# Mutating a minibinder against a WXG100 protein

The target was a bacterial type VII secretion target of the WXG100 family, and the starting design was an 83-residue minibinder.

Target sequence: MAIIGAVELLVTPDVLNQKAVEVEKNISNMRQRFDTMKTLVEKSKGYWIGEAGDMHRQNYSEQQDNIDQVLNRLSEHPIDLRSIAQTYSATELKVENIIQSLPGDVL

Starting binder sequence: MRRSRRFRRLFPSALRLYIFILRLFDRFYRRLKRNPDSKASKDRGGGGDRRALRRLLADEFTTITREALEAIAILARAAEAAE

Modelled complex:
């Protein structure tokens, strides 16, 4: 813990990558749930005959593109988290290299 | 420590997408509950099967909502840690 160094940030590249994995799992679970809903709605044609049933199935079908777009947009977040993790790793390495390359009396 | 502009963009974007998911669920669920009685009463198909369908869809939306809330909480904590 870097409290003595006046740094209380607990964000590390490993934590950011772990959070990306967690969000990816949430998105995958949501895709699976929407696929299940699609199947349930499509199968209703076998037992729900008439105008209301047709309208229900049509309403779901009309939303499928929107569902896909929302899930695709949400999938950008784990990618962004990993990109930020790479930025943190590169920054920390650069600072360390600069300190090691300076004469000891300059510091 | 300087905080990245990227961290600040993660949470608001996720919140907008979560709100869209909730609105989609509300639109869908309302139509399931509000199918016109006159049209639904003319449709063939056991009422039990239709009620089971409504329950199964509601269960899936509940799970989707829980997953979306969890993802938003994760992103919010990451954004706070970056501040």
């Amino acid at each position: 813990m870097a409290i003595i160094g006046a740094v209380e940030l607990l964000v590390t590249p490993d934590v950011l990558n772990q959070k990306a994995v967690e969000v990816e799992k949430n998105i995958s679970n949501m895709r699976q749930r929407f696929d299940t809903m699609k199947t349930l709605v499509e199968k209703s044609k076998g037992y729900w005959i008439g105008e209301a049933g047709d309208m229900h199935r049509q309403n779901y079908s009309e939303q499928q593109d929107n569902i896909d777009q929302v899930l695709n947009r949400l999938s950008e977040h784990p990618i962004d988290l990993r990109s930020i993790a790479q930025t943190y790793s590169a920054t920390e390495l650069k600072v360390e290299n600069i300190i090691q390359s300076l004469p000891g009396d300059v510091l | 420590m300087r905080r990245s502009r990227r961290f600040r963009r993660l949470f608001p974007s996720a919140l907008r997408l979560y709100i869209f998911i909730l609105r989609l669920f509300d639109r869908f669920y309302r139509r399931l509950k509000r199918n016109p009685d006159s049209k639904a009463s003319k449709d063939r198909g056991g009422g039990g099967d239709r009620r089971a369908l409504r329950r199964l869809l509601a269960d899936e939306f509940t799970t989707i909502t829980r997953e979306a809330l969890e993802a938003i909480a994760i992103l919010a904590r990451a954004a706070e840690a970056a501040e």

The binder laid two helices along the largely helical target. From its first helix, Leu17, Phe20, Leu24, Phe28 and Leu32 followed the target from Leu74 back to His56. From its third, Leu53, Leu57, Ile64 and Leu75 met a nonpolar strip including target Leu40, Met37, Phe34 and Val23, while Glu60, Glu67 and Glu70 made polar contacts. Binder Asp43 hydrogen-bonded to the target's Trp48 loop and the backbone just beyond it.

All structures and changes in binding described here were computed, not measured. Each mutant of the binder was compared with the baseline, the best design up to that point.

## Leu57Met

Leu57Met was predicted to be harmless. In the third helix, methionine kept leucine's contacts with target Met37, Leu40 and Val41 and also reached Tyr60. Elsewhere, binder Ile74 and Leu75 each gave up some packing. The site seemed to accept either nonpolar side chain, and the baseline kept leucine.

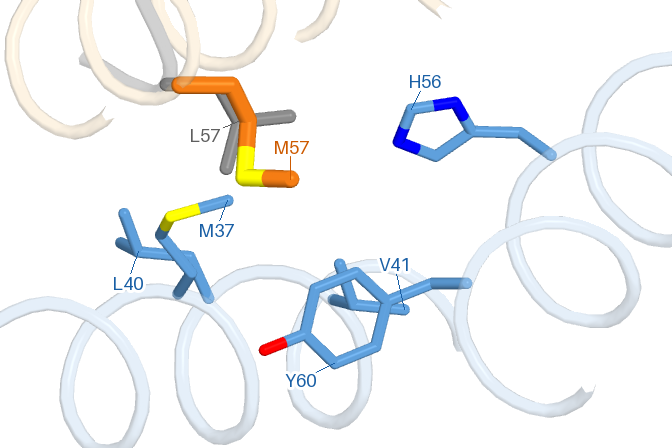
Leu57Met beside target Met37, Leu40, Val41, His56 and Tyr60, with the old side chain gray, the new one orange and target residues blue. Only one of the repeated predictions is pictured each time, with dashes for its possible hydrogen bonds; only those that persist from model to model count as bonds in the text.

## Phe20Tyr, Arg31Gln and Glu67Asn

With Phe20Tyr, Arg31Gln and Glu67Asn, the modelled interface deteriorated. In the first helix, Tyr20 added hydrogen bonds to target Gln63 and Asn66, but Gln31 only grazed target Asn59, which arginine had rested against. In the third, Asn67 lost glutamate's hydrogen bonds to target Asn26 and Asn29. No single mutation could be blamed, and all were dropped.

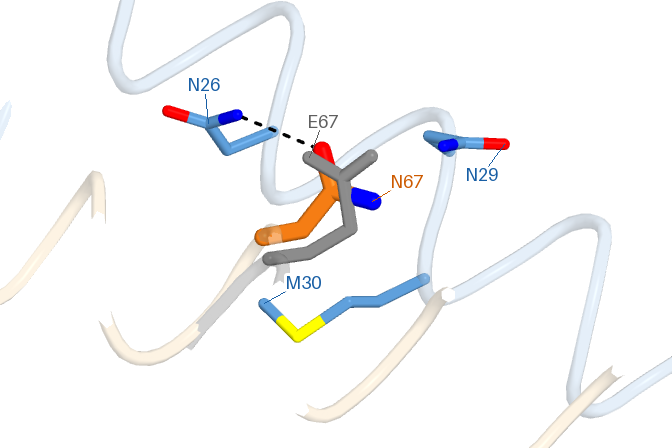
Glu67Asn with target Asn26, Asn29 and Met30.

## Ala14Ile, Leu75Ala and Arg77Lys

The calculation disfavored Ala14Ile, Leu75Ala and Arg77Lys together. Ile14, in the first helix, gained packing against target His77, and Lys77 no longer held a positive charge near target Lys19. However, Ala75 gave up leucine's contacts with target Val23 and His77 and scarcely reached Leu81. That lost nonpolar cover may have outweighed the gains.

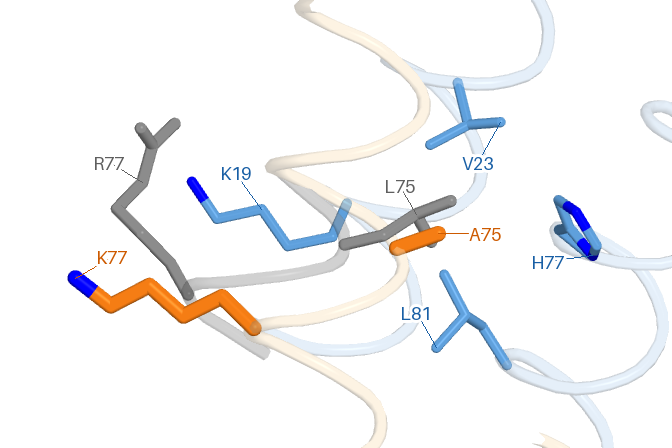
Leu75Ala and Arg77Lys with target Lys19, Val23, His77 and Leu81.

## Leu32Asn, Arg44Trp and Glu67His

The mutant carrying Leu32Asn, Arg44Trp and Glu67His was predicted to bind more weakly. Asn32 still touched target His56, and His67 kept a hydrogen bond to target Asn26, though not to Asn29. In the binder's loop, Trp44 lost the backbone hydrogen bond to target Ile49, and neighboring Asp43 let go of target Trp48. A loosened loop was one plausible cause.

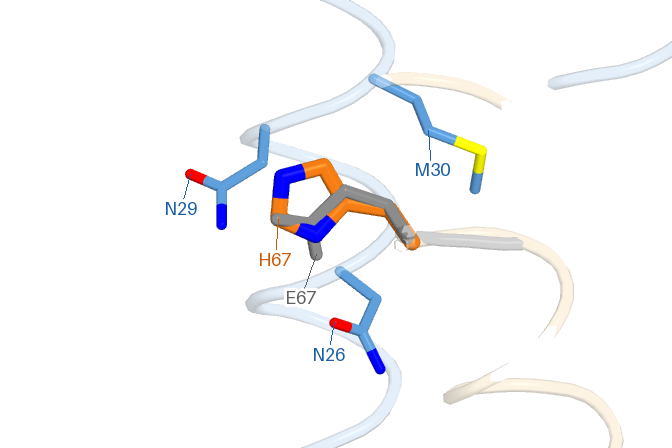
Glu67His with target Asn26, Asn29 and Met30.

## Leu24Phe

Leu24Phe was predicted to improve binding. Leucine, in the first helix, had touched target Gln63 and Ile67. Phenylalanine kept Ile67 and reached Phe34, Asn66 and Val70, while binder Phe28 gained target Met37 and Ile67. The larger ring probably filled nonpolar space between the target's helices that leucine had left open. This mutant became the baseline.

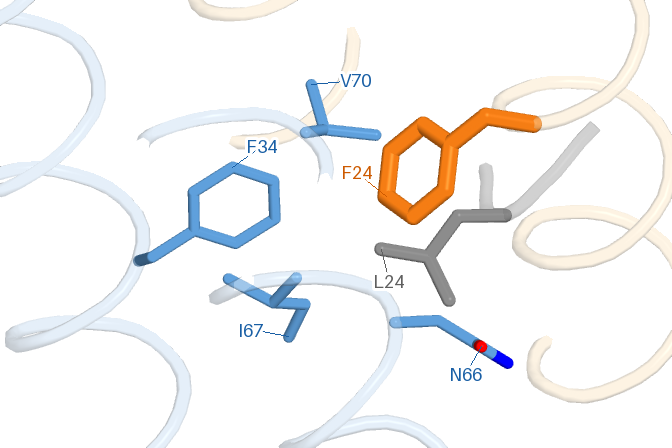
Leu24Phe with target Phe34, Asn66, Ile67 and Val70, the old binder laid onto the new pose.

## Leu10Asn, Ile64Ala and Ala79Tyr

The modelled interface improved with Leu10Asn, Ile64Ala and Ala79Tyr. Asn10, in a loop, lost contact with target Asp80. Ala64 stayed against target Arg33 and Phe34 but released Met30, and binder Phe25 now met both Met30 and Phe34. Near the end of the third helix, where alanine had made no lasting contact, Tyr79 hydrogen-bonded to target His77 and Asp80 and lay against Leu81 and Ile84.

Tyrosine suited this mixed polar and nonpolar patch, but its share of the gain was not isolated. All three mutations entered the baseline.

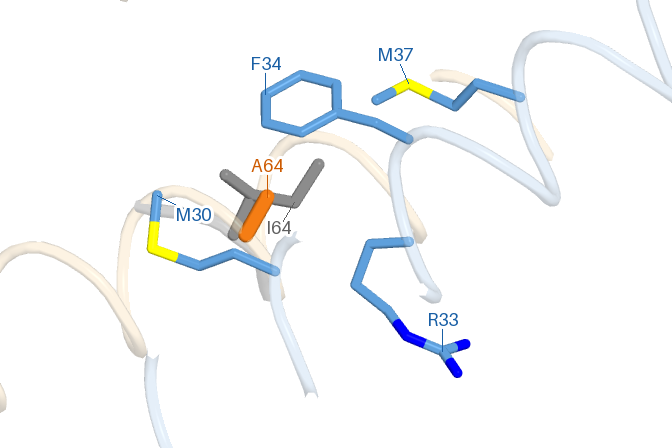
Ile64Ala with target Met30, Arg33, Phe34 and Met37.

## Leu53Tyr

Leu53Tyr left predicted binding about the same. Early in the third helix, tyrosine kept leucine's contacts with target Leu40 and Trp48, added Val41, Ser44 and Tyr47, and hydrogen-bonded to His56. Meanwhile, binder Leu57 lost target Leu40 and Val41. The ring seemed to gain at its neighbor's expense, and leucine stayed.

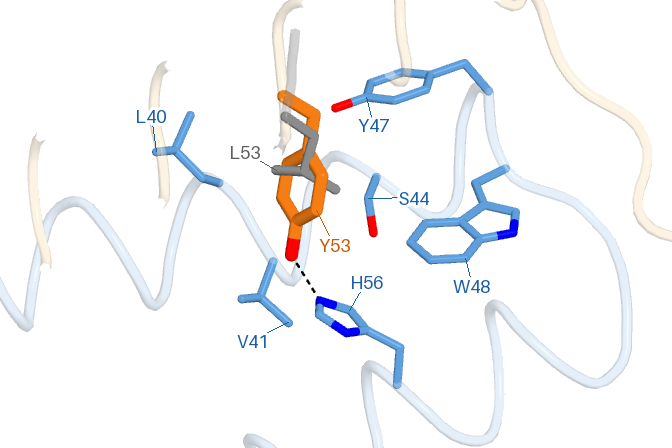
Leu53Tyr with target Leu40, Val41, Ser44, Tyr47, Trp48 and His56.

## Phe61Val

Phe61Val was predicted to be very harmful. The local contacts did not explain this: phenylalanine, in the third helix, had only brushed target Met37, whereas valine packed against it. The losses were in the first helix, where binder Leu17, Ile21 and Phe24 parted from target His77, Leu74 and Val70, respectively. Phe61 may have braced the binder's own core, holding that helix in place, and it was retained.

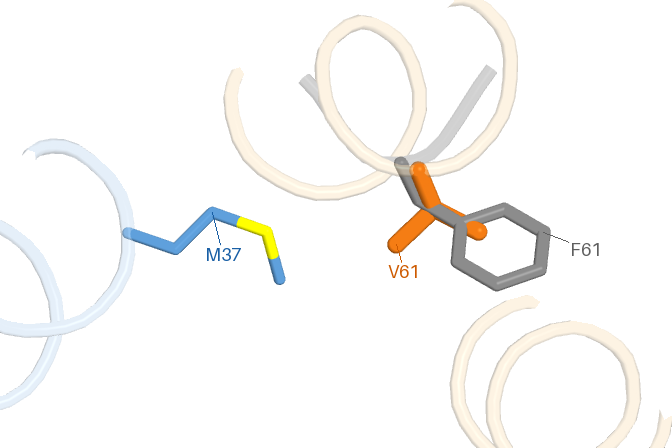
Phe61Val with target Met37.

## Arg31Phe, Ala68Leu and Tyr79Met

Arg31Phe, Ala68Leu and Tyr79Met were strongly disfavored by the calculation. The pose shifted. Arg31 had formed a hydrogen bond to target Asn59 and a salt bridge to Glu62, whereas Phe31 lay by target Tyr47 and Trp48. Leu68 touched target Met30, as alanine had. Met79 kept only target Leu81 and lost tyrosine's hydrogen bonds. Either the missing polar contacts or crowding at position 68 could have moved the binder.

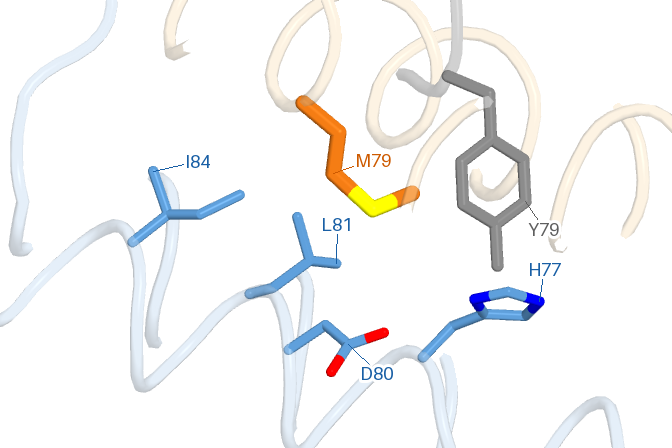
Tyr79Met with target His77, Asp80, Leu81 and Ile84, the old binder laid onto the new pose.

## Ala82Leu

The calculation was indifferent to Ala82Leu. At the tip of the third helix, a backbone hydrogen bond to target Tyr88 gave way to packing against Val11, Leu16, Ile84 and Tyr88. Leucine matched that nonpolar patch, but binder Tyr79 lost packing with target Asp80 and Ile84, perhaps cancelling the benefit. Alanine remained.

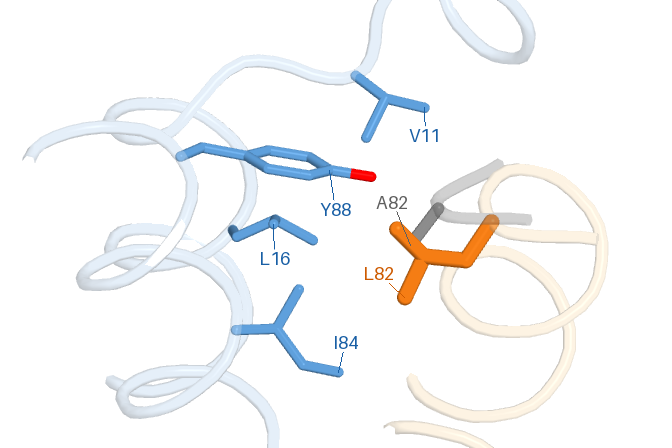
Ala82Leu with target Val11, Leu16, Ile84 and Tyr88.

## Phe25Ser, Glu60Gly and Leu75Trp

Combining Phe25Ser, Glu60Gly and Leu75Trp was predicted to impair binding severely. The binder adopted a different pose. Ser25 lost the ring's contacts with target Met30 and Phe34, Gly60 lost the salt bridge to target Arg33, and Trp75 kept target His77 and Leu81 but not Val23. A cavity from serine, a helix loosened by glycine or crowding by tryptophan could each have contributed.

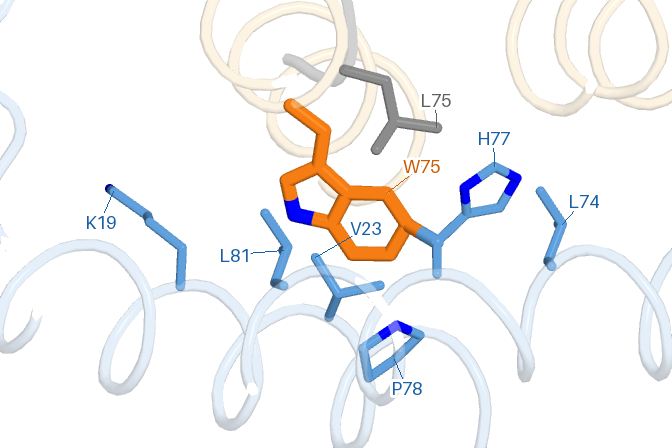
Leu75Trp with target Lys19, Val23, Leu74, His77, Pro78 and Leu81.

## Glu60Ala

Glu60Ala made little difference to the modelled interface. Alanine, midway along the third helix, kept contact with target Met37 but lost Thr36 and the salt bridge to Arg33. Surface salt bridges often yield little because water competes for both charges. Losing this one was therefore unlikely to explain the previous mutant by itself. The baseline kept glutamate.

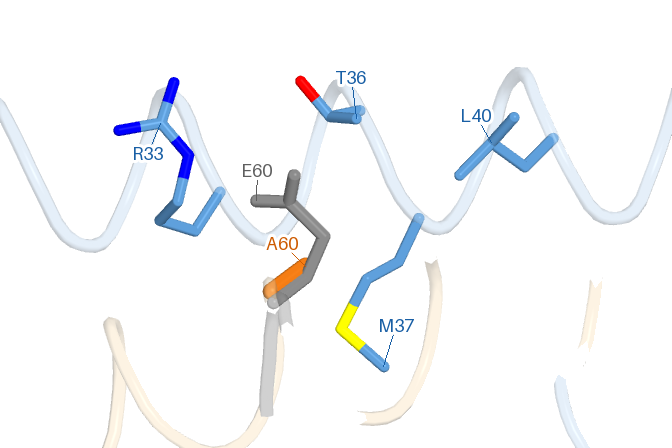
Glu60Ala with target Arg33, Thr36, Met37 and Leu40.

## Arg9Ala, Phe20Leu and Ala64Glu

With Arg9Ala, Phe20Leu and Ala64Glu, the modelled interface deteriorated sharply. No reliable pose emerged, so new contacts could not be read. Arg9 had made no lasting contact, Phe20 had rested against target Val70 and Arg73, and Ala64 against target Arg33 and Phe34. Shrinking the ring or pushing a charge toward Phe34 might have been costly, but the causes could not be separated.

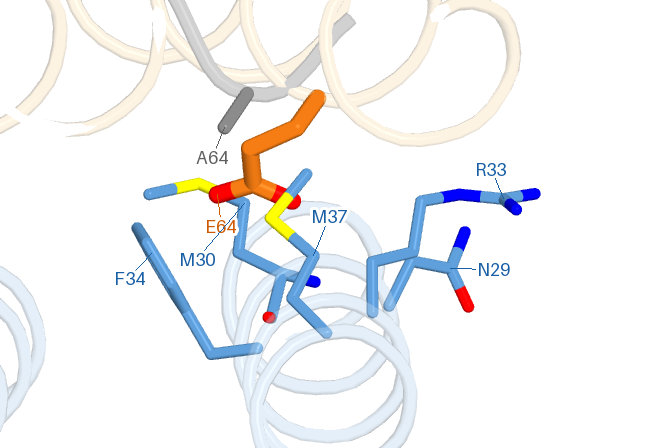
Ala64Glu with target Asn29, Met30, Arg33, Phe34 and Met37.

## Ala71His

Ala71His was predicted to be harmful. Alanine, in the third helix, had touched target Asn26. Histidine reached target Val23, Ile27 and Leu74 and hydrogen-bonded to His77. Binder Glu67 traded its bonds to target Asn26 and Asn29 for others to Met30 and Arg33, and binder Phe25 lost target Met30. A bulky polar ring among nonpolar residues may have disturbed the fit, so alanine stayed.

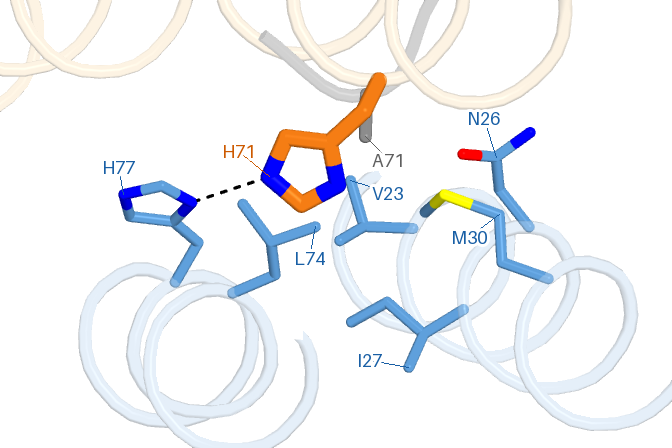
Ala71His with target Val23, Asn26, Ile27, Met30, Leu74 and His77.

## Arg9Ile

Arg9Ile was neutral in the calculation. Isoleucine gave this previously uninvolved loop position a contact with target His77, while binder Glu70 lost its hydrogen bond to target Asn26. A contact at the rim apparently added little, and the mutation was not kept.

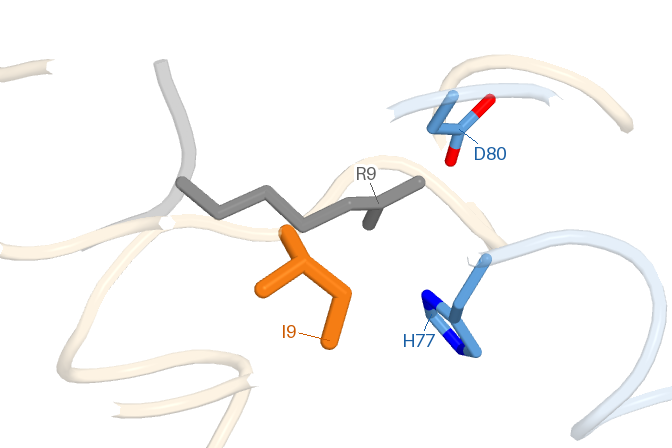
Arg9Ile with target His77 and Asp80.

## Leu75Val

The Leu75Val mutant was predicted to bind about as tightly as the baseline. Valine held target Val23 and His77 but fell short of Leu81, while binder Ile72 gained target Leu74. Unlike alanine and tryptophan, tested only alongside other mutations, valine preserved the Val23 contact, suggesting that a medium-sized nonpolar side chain sufficed. Leucine remained.

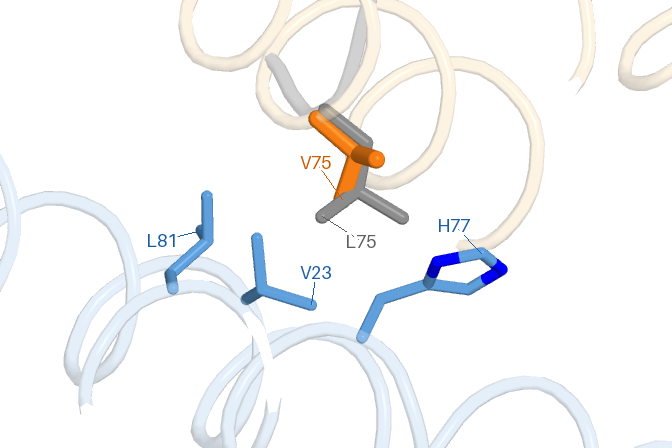
Leu75Val with target Val23, His77 and Leu81.

## Asp49Glu, Glu67Asp and Tyr79Arg

Together, Asp49Glu, Glu67Asp and Tyr79Arg were predicted to be harmless. Glu49 still touched target Tyr47. The shorter Asp67 lost the hydrogen bonds to target Asn26 and Asn29, keeping only contact with Met30. Arg79 retained the hydrogen bond to target His77 but none of tyrosine's packing. New backbone hydrogen bonds from binder Arg34 and Gly46 may have compensated. Neither Glu67 nor Tyr79 appeared indispensable, though the baseline kept both.

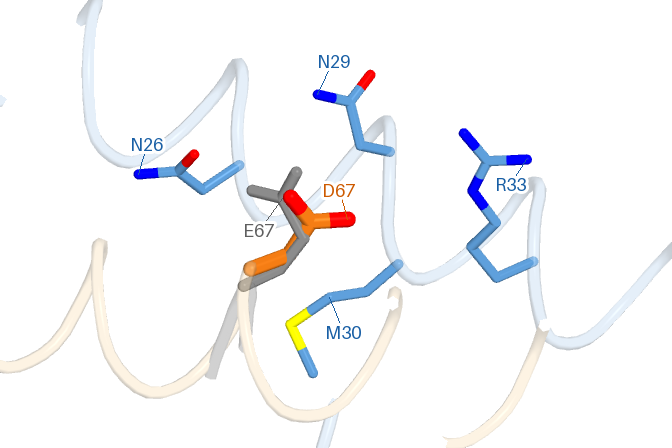
Glu67Asp with target Asn26, Asn29, Met30 and Arg33.

## The resulting design

The best design carried Leu10Asn, Leu24Phe, Ile64Ala and Ala79Tyr. It had a confidently modelled interface and was predicted to bind far more tightly than the starting design.

Final binder sequence: MRRSRRFRRNFPSALRLYIFILRFFDRFYRRLKRNPDSKASKDRGGGGDRRALRRLLADEFTTATREALEAIAILARAYEAAE

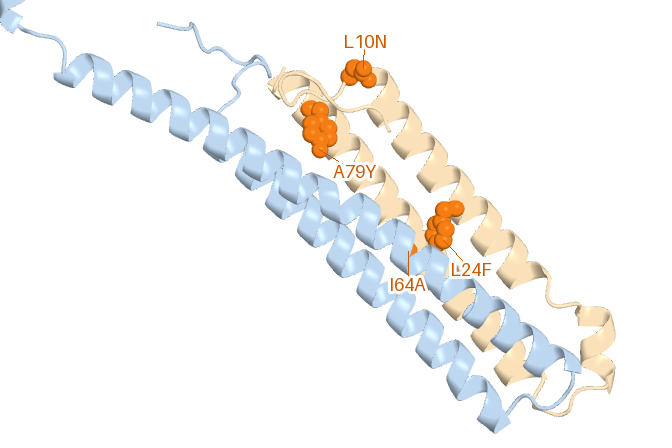
The whole final complex, with the target pale blue, the binder pale orange and the side chains that differ from the start as orange spheres.

## What this target wants from a binder

The predictions favored nonpolar cover over target Met30, Phe34, Met37, Ile67 and Val70, supplied by binder phenylalanines 20, 24, 25 and 28. The evidence was clearest at position 24, where phenylalanine alone improved on leucine. They also favored keeping Phe61, probably as internal support.

Along the binder's third helix, the predictions accepted leucine or tyrosine at 53, leucine or methionine at 57, and leucine or valine at 75. They preferred alanine to histidine at 71, and the best design also had alanine at 64. At 79, tyrosine and arginine both hydrogen-bonded to target His77 in well-placed mutants. The best design also retained the grip of binder Asp43 and Arg44 on the target's Trp48 loop, whereas the Glu60 salt bridge appeared optional.

The calculations argued against valine at 61 and histidine at 71 and, less certainly, against removing aromatic rings at 20 or 25, placing a charge at 64, or using very small or very large side chains at 75. Extra contacts brought no predicted gain at 53, 71 or 82, where neighbors lost theirs.